Substitutions in an antibody Fv modelled against NAD(P)H-quinone oxidoreductase subunit I

A helical arginine, paired in the starting model with glutamates from both antibody chains, was the most distinctive residue of the site. The target was annotated as NAD(P)H-quinone oxidoreductase subunit I, chloroplastic, from Eubacteriales. All structures and binding outcomes were computed predictions, and none was measured.

Target sequence: MVRVTENTQVIVNHDWCKKCGVCIAFCPKKVLESDELGRVVVARPEECIACRICERLCPDFAINIEVSKDE

Starting Fv: VH: QVQLVQSGAEVKKPGSSVKVSCKASGGTSDYQTFHWVRQAPGQGLEYLGYIIDFVDFINYNEKFKGRVTITADKSTSTAYMELSSLRSEDTAVYYCARESEDLGQAGIEYWGQGTMVTVSS VL: DVVMTQSPLSLPVTLGQPASISCRSSQSVQNPYGNTYLYWFQQRPGQSPRRLIYKVSNRDSGVPDRFSGSGSGTDFTLKISRVEAEDVGVYYCMQELGLRFTFGQGTKLEIK

Backbone model:
Amino acid sequence: MVRVTENTQVIVNHDWCKKCGVCIAFCPKKVLESDELGRVVVARPEECIACRICERLCPDFAINIEVSKDE
Amino acid sequence: QVQLVQSGAEVKKPGSSVKVSCKASGGTSDYQTFHWVRQAPGQGLEYLGYIIDFVDFINYNEKFKGRVTITADKSTSTAYMELSSLRSEDTAVYYCARESEDLGQAGIEYWGQGTMVTVSS
Amino acid sequence: DVVMTQSPLSLPVTLGQPASISCRSSQSVQNPYGNTYLYWFQQRPGQSPRRLIYKVSNRDSGVPDRFSGSGSGTDFTLKISRVEAEDVGVYYCMQELGLRFTFGQGTKLEIK
């Protein structure tokens, strides 16, 4: 039996992010938070379910979800 | 396995409204994104919009501005699409659809059986 | 808005022969991170659509391996290596970019 393990990465481009907080507000697992400088940080990456809501909602494309499979 | 069961066929007069329901069952996700798509007889698929039920986020196709209303009831895992000011060209099968639960697949995967809405004078 | 254009719109094919369906977008549907959310759906007569391919080339579970997807940028292709009678139906591409979801017009596959 071959197992396929998925690895999820939440990628934030701080140069593109306008600090609007939309991705934080709509994340169902509260993966994202704002730091003291207003930047989006990945506070709980292990809780991400790769729903891509944050990716879809960001008008600046400053956040992206990557899923890879280990083989 | 996710299943989507839609309300039954409807016959409506021009100028009236129709509300189609879509109940989801069998999934493992705590949240649901319900998409709505329609297909006029002999025509292609046309996207209407979606709702993300746990955050009440709704996105509509601009073509249906002001005529379509999408809602959801989280407690029953049911989404609704209401189309008002019906015209004969709104005669179509209306589908609900739900996104994949598998990580990394994304996008629409599961479809309801469709609801035929006939608008006739 | 992104427009998805399929060709051909009607595709008569002899049983056992290959089929190829083109889908072209009016602009690139690849996001800035290199992801392309391009899907293929099959709709058999009288049935709801069924997803065949997600993210350009990934076949869904239970989809026969005679179906394959390829492409990038603005040009995408669905191929059936050997058409069977059960493949009759209409095939749609669909793109997702941000909040926009757009179907192609459909390609009706028929057996000659």
């Amino acid at each position: 039996m071959v197992r396929v393990t998925e690895n999820t990465q939440v990628i934030v481009n701080h140069d593109w992010c306008k600090k609007c907080g939309v991705c934080i507000a709509f994340c169902p697992k509260k993966v994202l938070e704002s730091d003291e400088l207003g930047r989006v940080v990945v506070a709980r990456p292990e809780e991400c379910i790769a729903c891509r809501i944050c990716e879809r909602l960001c008008p600046d494309f400053a956040i992206n979800i990557e899923v890879s499979k280990d083989e | 396995q996710v299943q989507l069961v839609q309300s039954g066929a409807e016959v409506k007069k021009p100028g009236s409204s129709v509300k189609v329901s879509c109940k989801a069952s069998g999934g493992t996700s705590d949240y649901q994104t319900f998409h709505w798509v329609r297909q006029a007889p002999g025509q292609g698929l046309e996207y209407l919009g979606y709702i993300i039920d746990f955050v009440d986020f709704i996105n509509y196709n601009e073509k249906f501005k002001g005529r379509v209303t999408i809602t959801a009831d989280k407690s029953t895992s049911t989404a609704y699409m209401e189309l008002s000011s019906l015209r004969s060209e709104d005669t179509a099968v209306y589908y609900c659809a739900r996104e994949s639960e598998d990580l990394g697949q994304a996008g629409i995967e599961y479809w309801g059986q469709g609801t035929m809405v006939t608008v006739s004078s | 808005d992104v427009v998805m254009t399929q060709s051909p719109l009607s595709l008569p094919v002899t049983l056992g022969q290959p089929a190829s369906i083109s889908c072209r977008s009016s602009q690139s549907v690849q996001n800035p991170y290199g992801n392309t959310y391009l899907y293929w759906f099959q709709q058999r007569p009288g049935q709801s659509p069924r997803r065949l391919i997600y993210k350009v080339s990934n076949r869904d579970s239970g989809v026969p391996d005679r179906f394959s997807g390829s492409g990038s940028g603005t040009d995408f292709t669905l191929k059936i290596s050997r058409v069977e009678a059960e493949d009759v139906g209409v095939y749609y591409c669909m793109q997702e970019l941000g909040l926009r979801f757009t179907f192609g017009q459909g390609t009706k596959l028929e057996i000659k």

Binder residues are prefixed HC (heavy chain) or LC (light chain) and numbered sequentially along each chain. Unprefixed residues, such as that arginine, R56, belong to the target. Each trial was built on, and compared with, the best design so far, termed the parent sequence.

Trial 1 made LC L99V, shortening a CDR-L3 leucine that rested against R56 and L57. Predicted binding was preserved, and the parent sequence was kept. Valine only grazed those residues, suggesting that the leucine's packing contributed little.

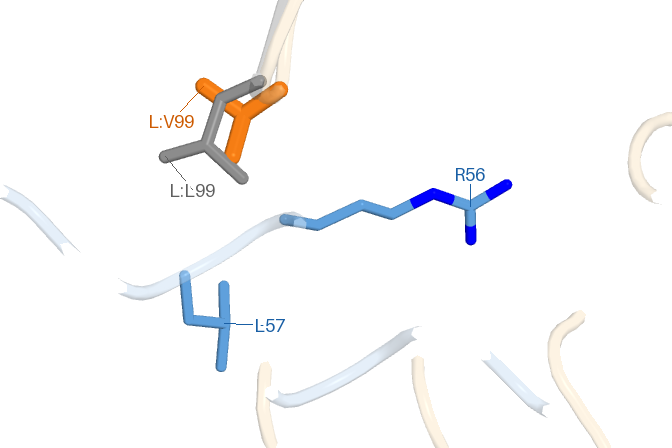
LC L99V beside R56 and L57, with the old side chain in gray, the new one in orange and target residues in blue. Dashes in these pictures mark polar contacts in a single prediction; the text goes by what most predictions agree on, which may be fewer bonds.

Trial 2 combined HC G107N, at a CDR-H3 glycine without stable target contact, with LC F101Y, at a CDR-L3 ring that grazed R56. Predicted target engagement was greatly reduced, and the pair was dropped. The complex could not be modelled reliably. Added polar bulk may have crowded the loops, but neither substitution was isolated.

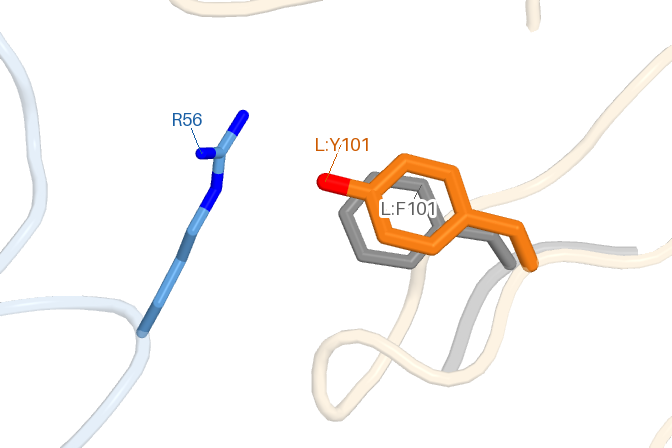
LC F101Y near R56, with the variant superimposed on the earlier design's pose.

Trial 3 introduced LC Y39W at a CDR-L1 position with no persistent target contact. It produced equivalent predicted binding and was not retained. Tryptophan also stayed clear of the target, and the loss of hydrogen bonds from LC N31 and LC Y33 had no evident cost.

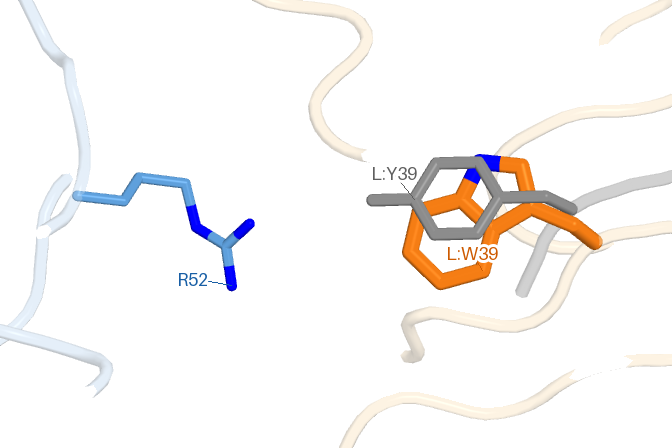
LC Y39W shown with R52.

Trial 4 made LC Y33F in CDR-L1, where tyrosine lay against W16, F61, I63 and N64 and hydrogen-bonded to the F61 backbone. The variant was a stronger predicted binder and became the parent sequence. Phenylalanine contacted I11, W16, A62, I63 and N64. Losing the hydroxyl may have let the ring settle differently on this largely nonpolar patch.

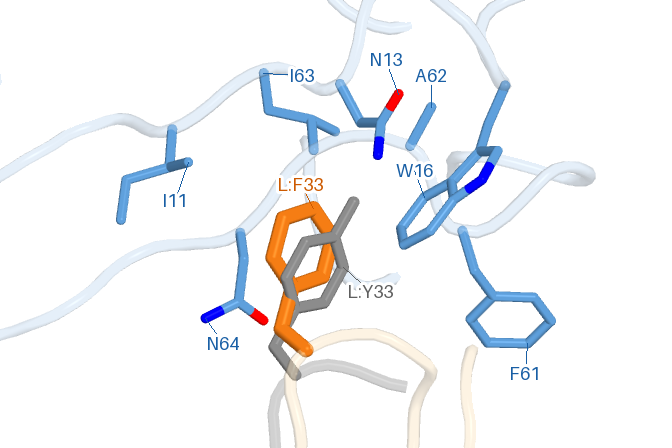
LC Y33F among I11, W16, F61, A62, I63 and N64.

Trial 5 made LC G98W at a CDR-L3 glycine that brushed R56 and F61. Taken on its own, it appeared to disfavor modelled binding and was discarded. Tryptophan reached F61, but LC L97 lost its contact there and LC Y37 its packing against E55. The large ring probably displaced its neighbors.

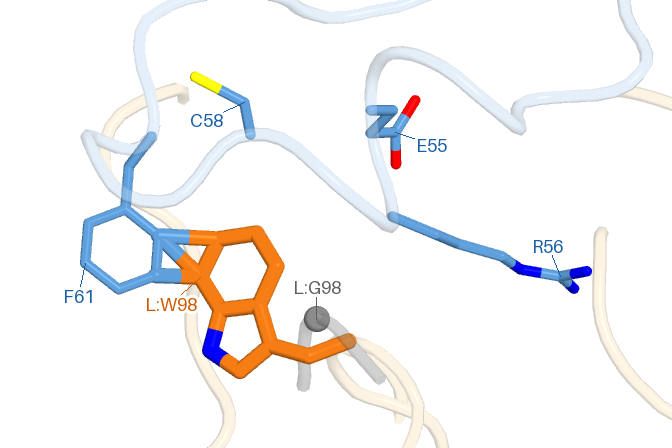
LC G98W with E55, R56, C58 and F61.

Trial 6 combined HC T28V (CDR-H1), HC Y50S (CDR-H2) and LC F33N. The threonine had grazed M1 and the tyrosine R56, while the phenylalanine covered the W16 patch. Predicted binding was preserved, and the parent sequence stood. Neither new HC residue held a contact, and LC N33 packed against N64 alone. HC F54 gained C51, but the contacts did not explain why losing the ring was tolerated.

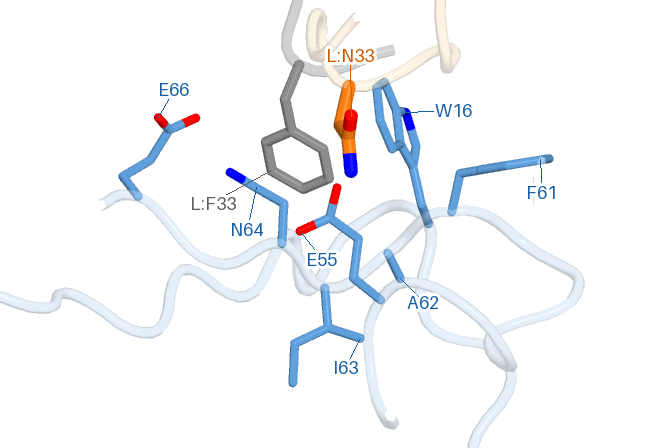
LC F33N with W16, F61, A62, I63 and N64.

Trial 7 made HC E99Y, replacing the CDR-H3 glutamate that formed a salt bridge with R56. Predicted engagement fell sharply, and the substitution was rejected. No dependable binding arrangement emerged. The likely cause was loss of the charge partner for R56, the bulk of the ring, or both.

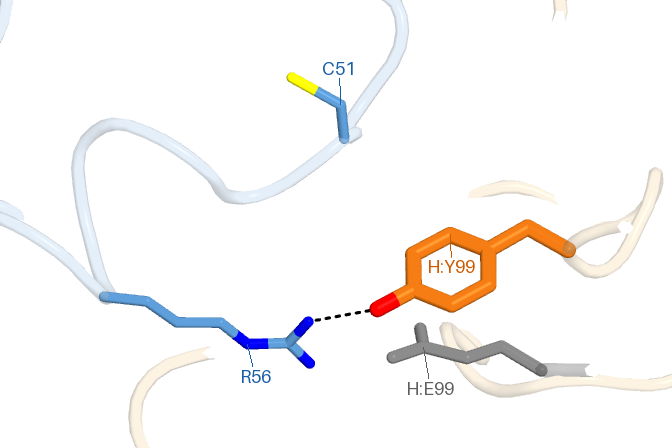
HC E99Y with C51 and R56.

Trial 8 paired HC I52S, at a CDR-H2 isoleucine resting on I53, with LC F33Y on the W16 patch. The pair produced equivalent predicted binding and was not carried forward. Serine scarcely reached I53, which HC F54 and HC V55 now contacted. Tyrosine kept the ring's packing and hydrogen-bonded to the N13 and A62 backbones. Given trial 4, opposing effects may have cancelled.

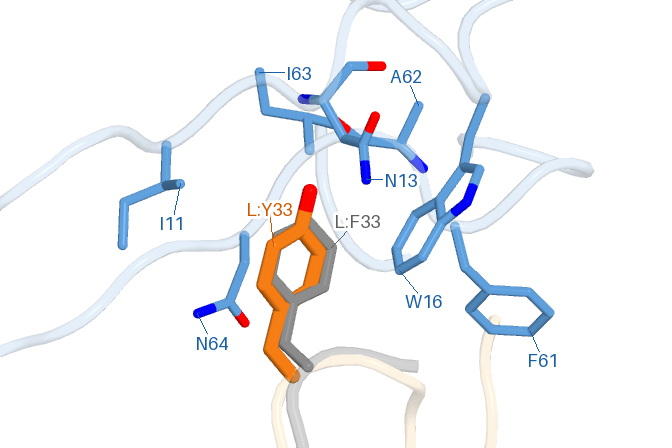
LC F33Y among I11, N13, W16, A62, I63 and N64.

Trial 9 made LC Y37F in CDR-L1, where tyrosine lay against R52 and E55 and hydrogen-bonded to E55. The variant was a weaker predicted binder and was set aside. Phenylalanine lost the bond and only skimmed both residues, suggesting that the hydroxyl anchored the ring on this charged surface.

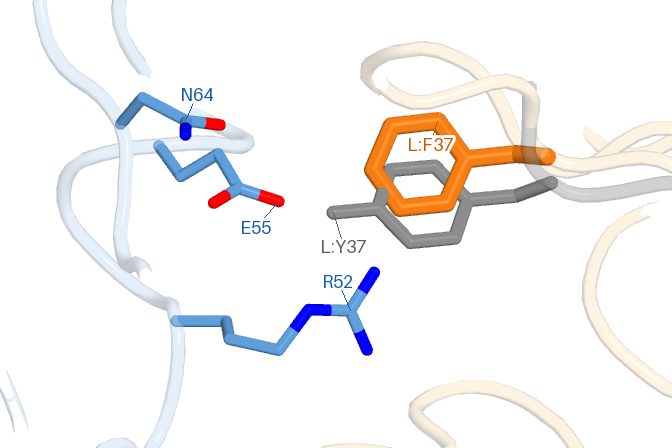
LC Y37F with R52, E55 and N64.

Trial 10 combined HC L103K and HC G104A in CDR-H3. The leucine had contacted V4, A50 and V67, and the glycine had grazed V67. Together the substitutions appeared to favor modelled binding, and both entered the parent sequence. Lysine lay against E6, A50 and V67 with a backbone hydrogen bond to E6, and alanine packed against V67. HC D102 gained a salt bridge with K69, and HC Y31 a hydrogen bond to the I49 backbone. Either positive charge near E6 or the added methyl group could have helped.

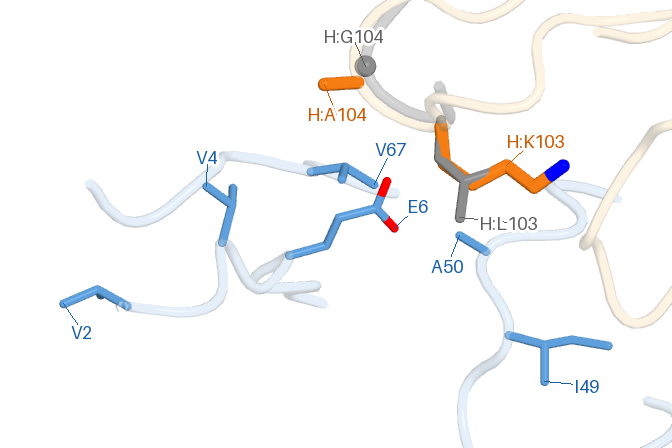
HC L103K and HC G104A with V4, E6, I49, A50 and V67.

Trial 11 paired HC F57L, at a CDR-H2 ring contacting F26, I53 and L57, with LC F33H on the W16 patch. Predicted binding was impaired, and neither was kept. Leucine lost I53, while histidine hydrogen-bonded to N64 and the F61 backbone but gave up the nonpolar contacts. HC Y31 also lost hydrogen bonds to the target backbone. Reduced packing at either substituted site may have contributed.

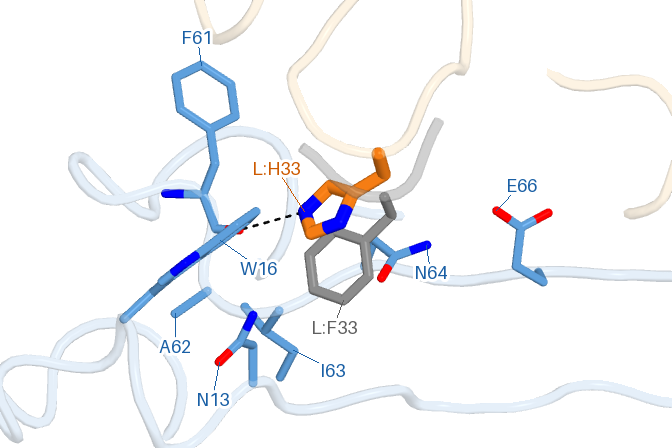
LC F33H with W16, F61, A62, I63 and N64.

Trial 12 made HC F54H in CDR-H2, where phenylalanine rested on P28 and I49. Predicted engagement was comparable to that of the parent sequence, which was retained. Histidine made only glancing contact with P28, so this packing seemed dispensable in that background.

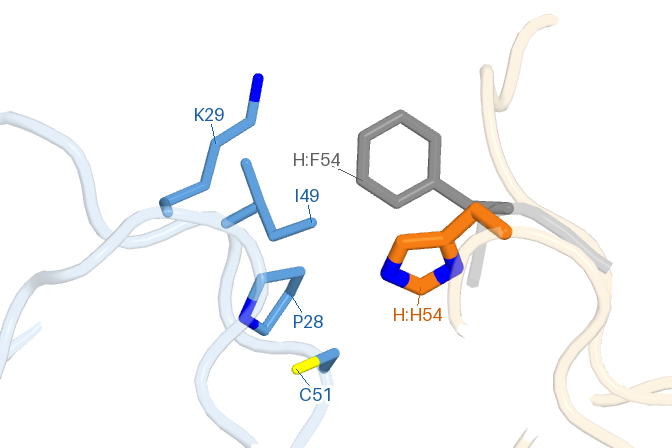
HC F54H with P28, K29, I49 and C51.

Trial 13 made HC E101D, shortening a CDR-H3 glutamate in marginal contact with E6. It produced tighter predicted binding and joined the parent sequence. Aspartate remained marginal to E6, while HC Y50 came to rest against R56. Direct contacts did not explain the gain, which may have reflected a shift in the loop.

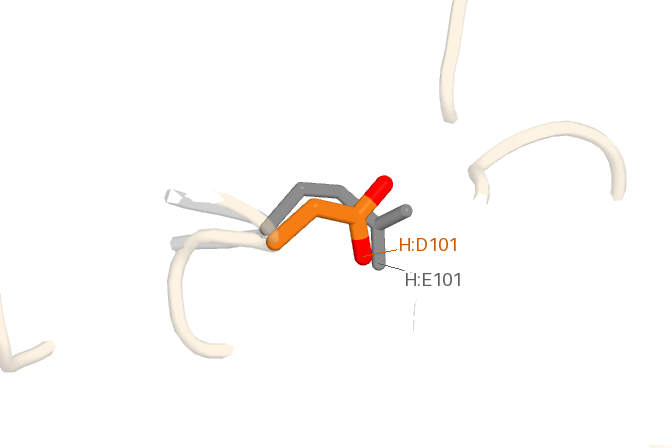
HC E101D, with no target residue near enough to be drawn.

Trial 14 combined HC I52A with LC E96Y and LC L99N in CDR-L3. The isoleucine had contacted I53, the glutamate had formed salt bridges with R52 and R56, and the leucine had lain against R56 and L57. The variant was a stronger predicted binder and became the parent sequence. LC Y96 and LC N99 both packed against and hydrogen-bonded to R56, the latter backbone to backbone. Alanine hardly reached I53, but HC F54 gained C51 and I53. A closer fit around R56 may have outweighed the lost salt bridges, although no substitution was isolated.

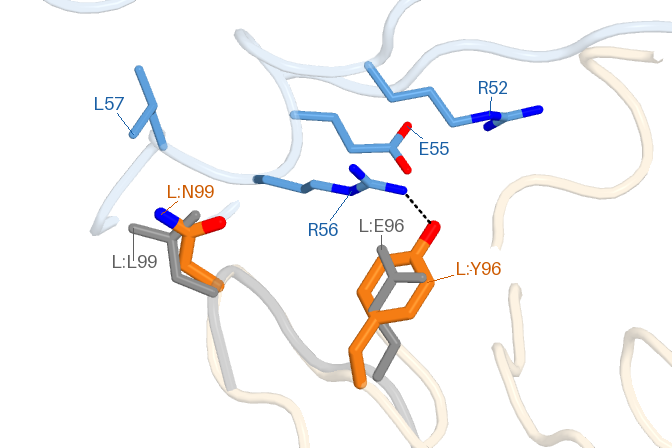
LC E96Y and LC L99N with R52, E55, R56 and L57.

Trial 15 made HC A104S at the alanine resting on V67. Taken on its own, it appeared neutral for predicted binding and was not adopted. Serine kept the V67 contact, suggesting that either small side chain sufficed.

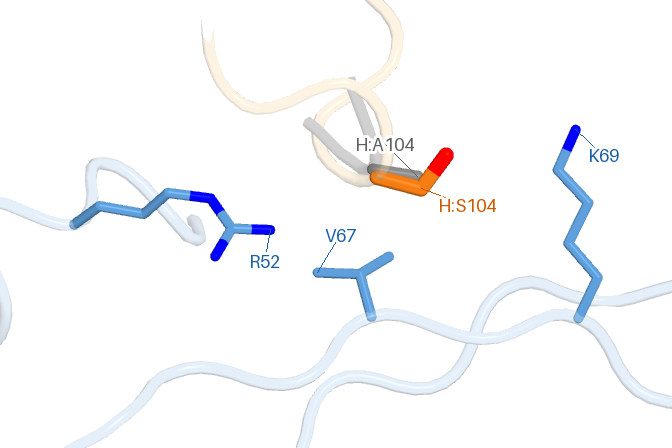
HC A104S with R52, V67 and K69.

Trial 16 paired HC K103L, where lysine contacted A50 and made a backbone hydrogen bond to R52, with LC F33K on the W16 patch. Predicted binding was impaired, and the parent sequence stood. HC L103 kept the same contacts, whereas LC K33 lay along I11, N64 and E66, having left W16, A62 and I63. Lost nonpolar packing was a plausible cause, though the effects were not separated.

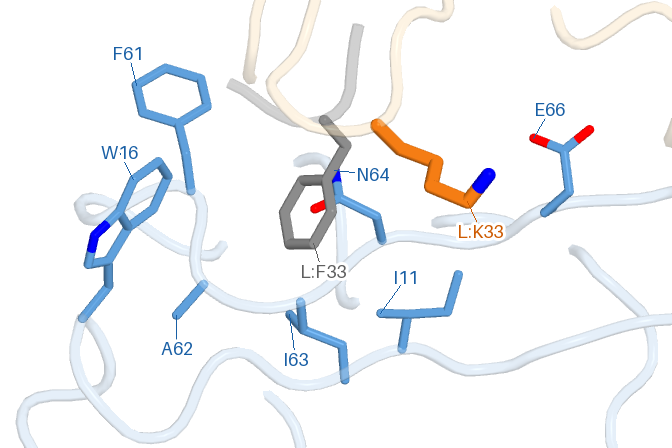
LC F33K with I11, W16, A62, I63, N64 and E66.

Trial 17 combined HC D102W (CDR-H3), LC P32R (CDR-L1) and LC L97F (CDR-L3). The aspartate had paired with K69 while lying near the like-charged E6, the proline had contacted W16 and F61, and the leucine F61. Predicted engagement was greatly reduced, and the variant was dropped. Tryptophan met C51 and made a backbone hydrogen bond to R52. Both LC replacements kept their packing partners, with arginine also bonding to the D60 backbone. The K69 salt bridge disappeared, as did contacts from HC A104 and HC A106, suggesting a disturbed CDR-H3 without establishing which substitution was responsible.

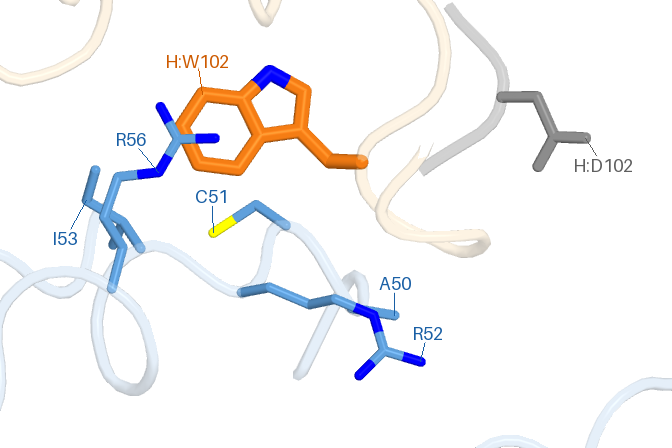
HC D102W with A50, C51, R52, I53 and R56, with the old binder superimposed on the new pose.

The best design overall was that of trial 14, predicted to bind far better than the start. It carried HC I52A, HC E101D, HC L103K, HC G104A, LC Y33F, LC E96Y and LC L99N.

Final Fv: VH: QVQLVQSGAEVKKPGSSVKVSCKASGGTSDYQTFHWVRQAPGQGLEYLGYIADFVDFINYNEKFKGRVTITADKSTSTAYMELSSLRSEDTAVYYCARESDDKAQAGIEYWGQGTMVTVSS VL: DVVMTQSPLSLPVTLGQPASISCRSSQSVQNPFGNTYLYWFQQRPGQSPRRLIYKVSNRDSGVPDRFSGSGSGTDFTLKISRVEAEDVGVYYCMQYLGNRFTFGQGTKLEIK

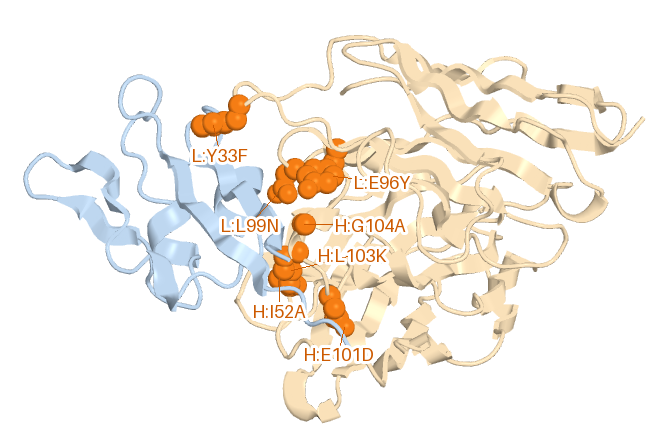
The final complex, with the target in pale blue, the binder in pale orange and side chains differing from the start as orange spheres.

Overall, the predictions favored surrounding R56 with an acidic HC E99 and the neutral hydrogen-bonding residues LC Y96 and LC N99, while keeping the LC Y37 hydroxyl beside R52 and E55. Nonpolar surfaces were covered by LC F33 and LC P32 at W16, LC L97 at F61, and HC F57 at F26 and L57. Phenylalanine was preferred at LC position 33, although asparagine and tyrosine were tolerated alongside other substitutions. The favored CDR-H3 had a short acid at HC D101, an acid facing K69 at HC D102, and HC K103 followed by a small side chain against V67. The predictions argued against a large ring in place of HC E99 or LC G98. Less certainly, because the substitutions came in groups, they also disfavored histidine or lysine in place of LC F33 and added bulk at HC G107, LC F101 or HC D102.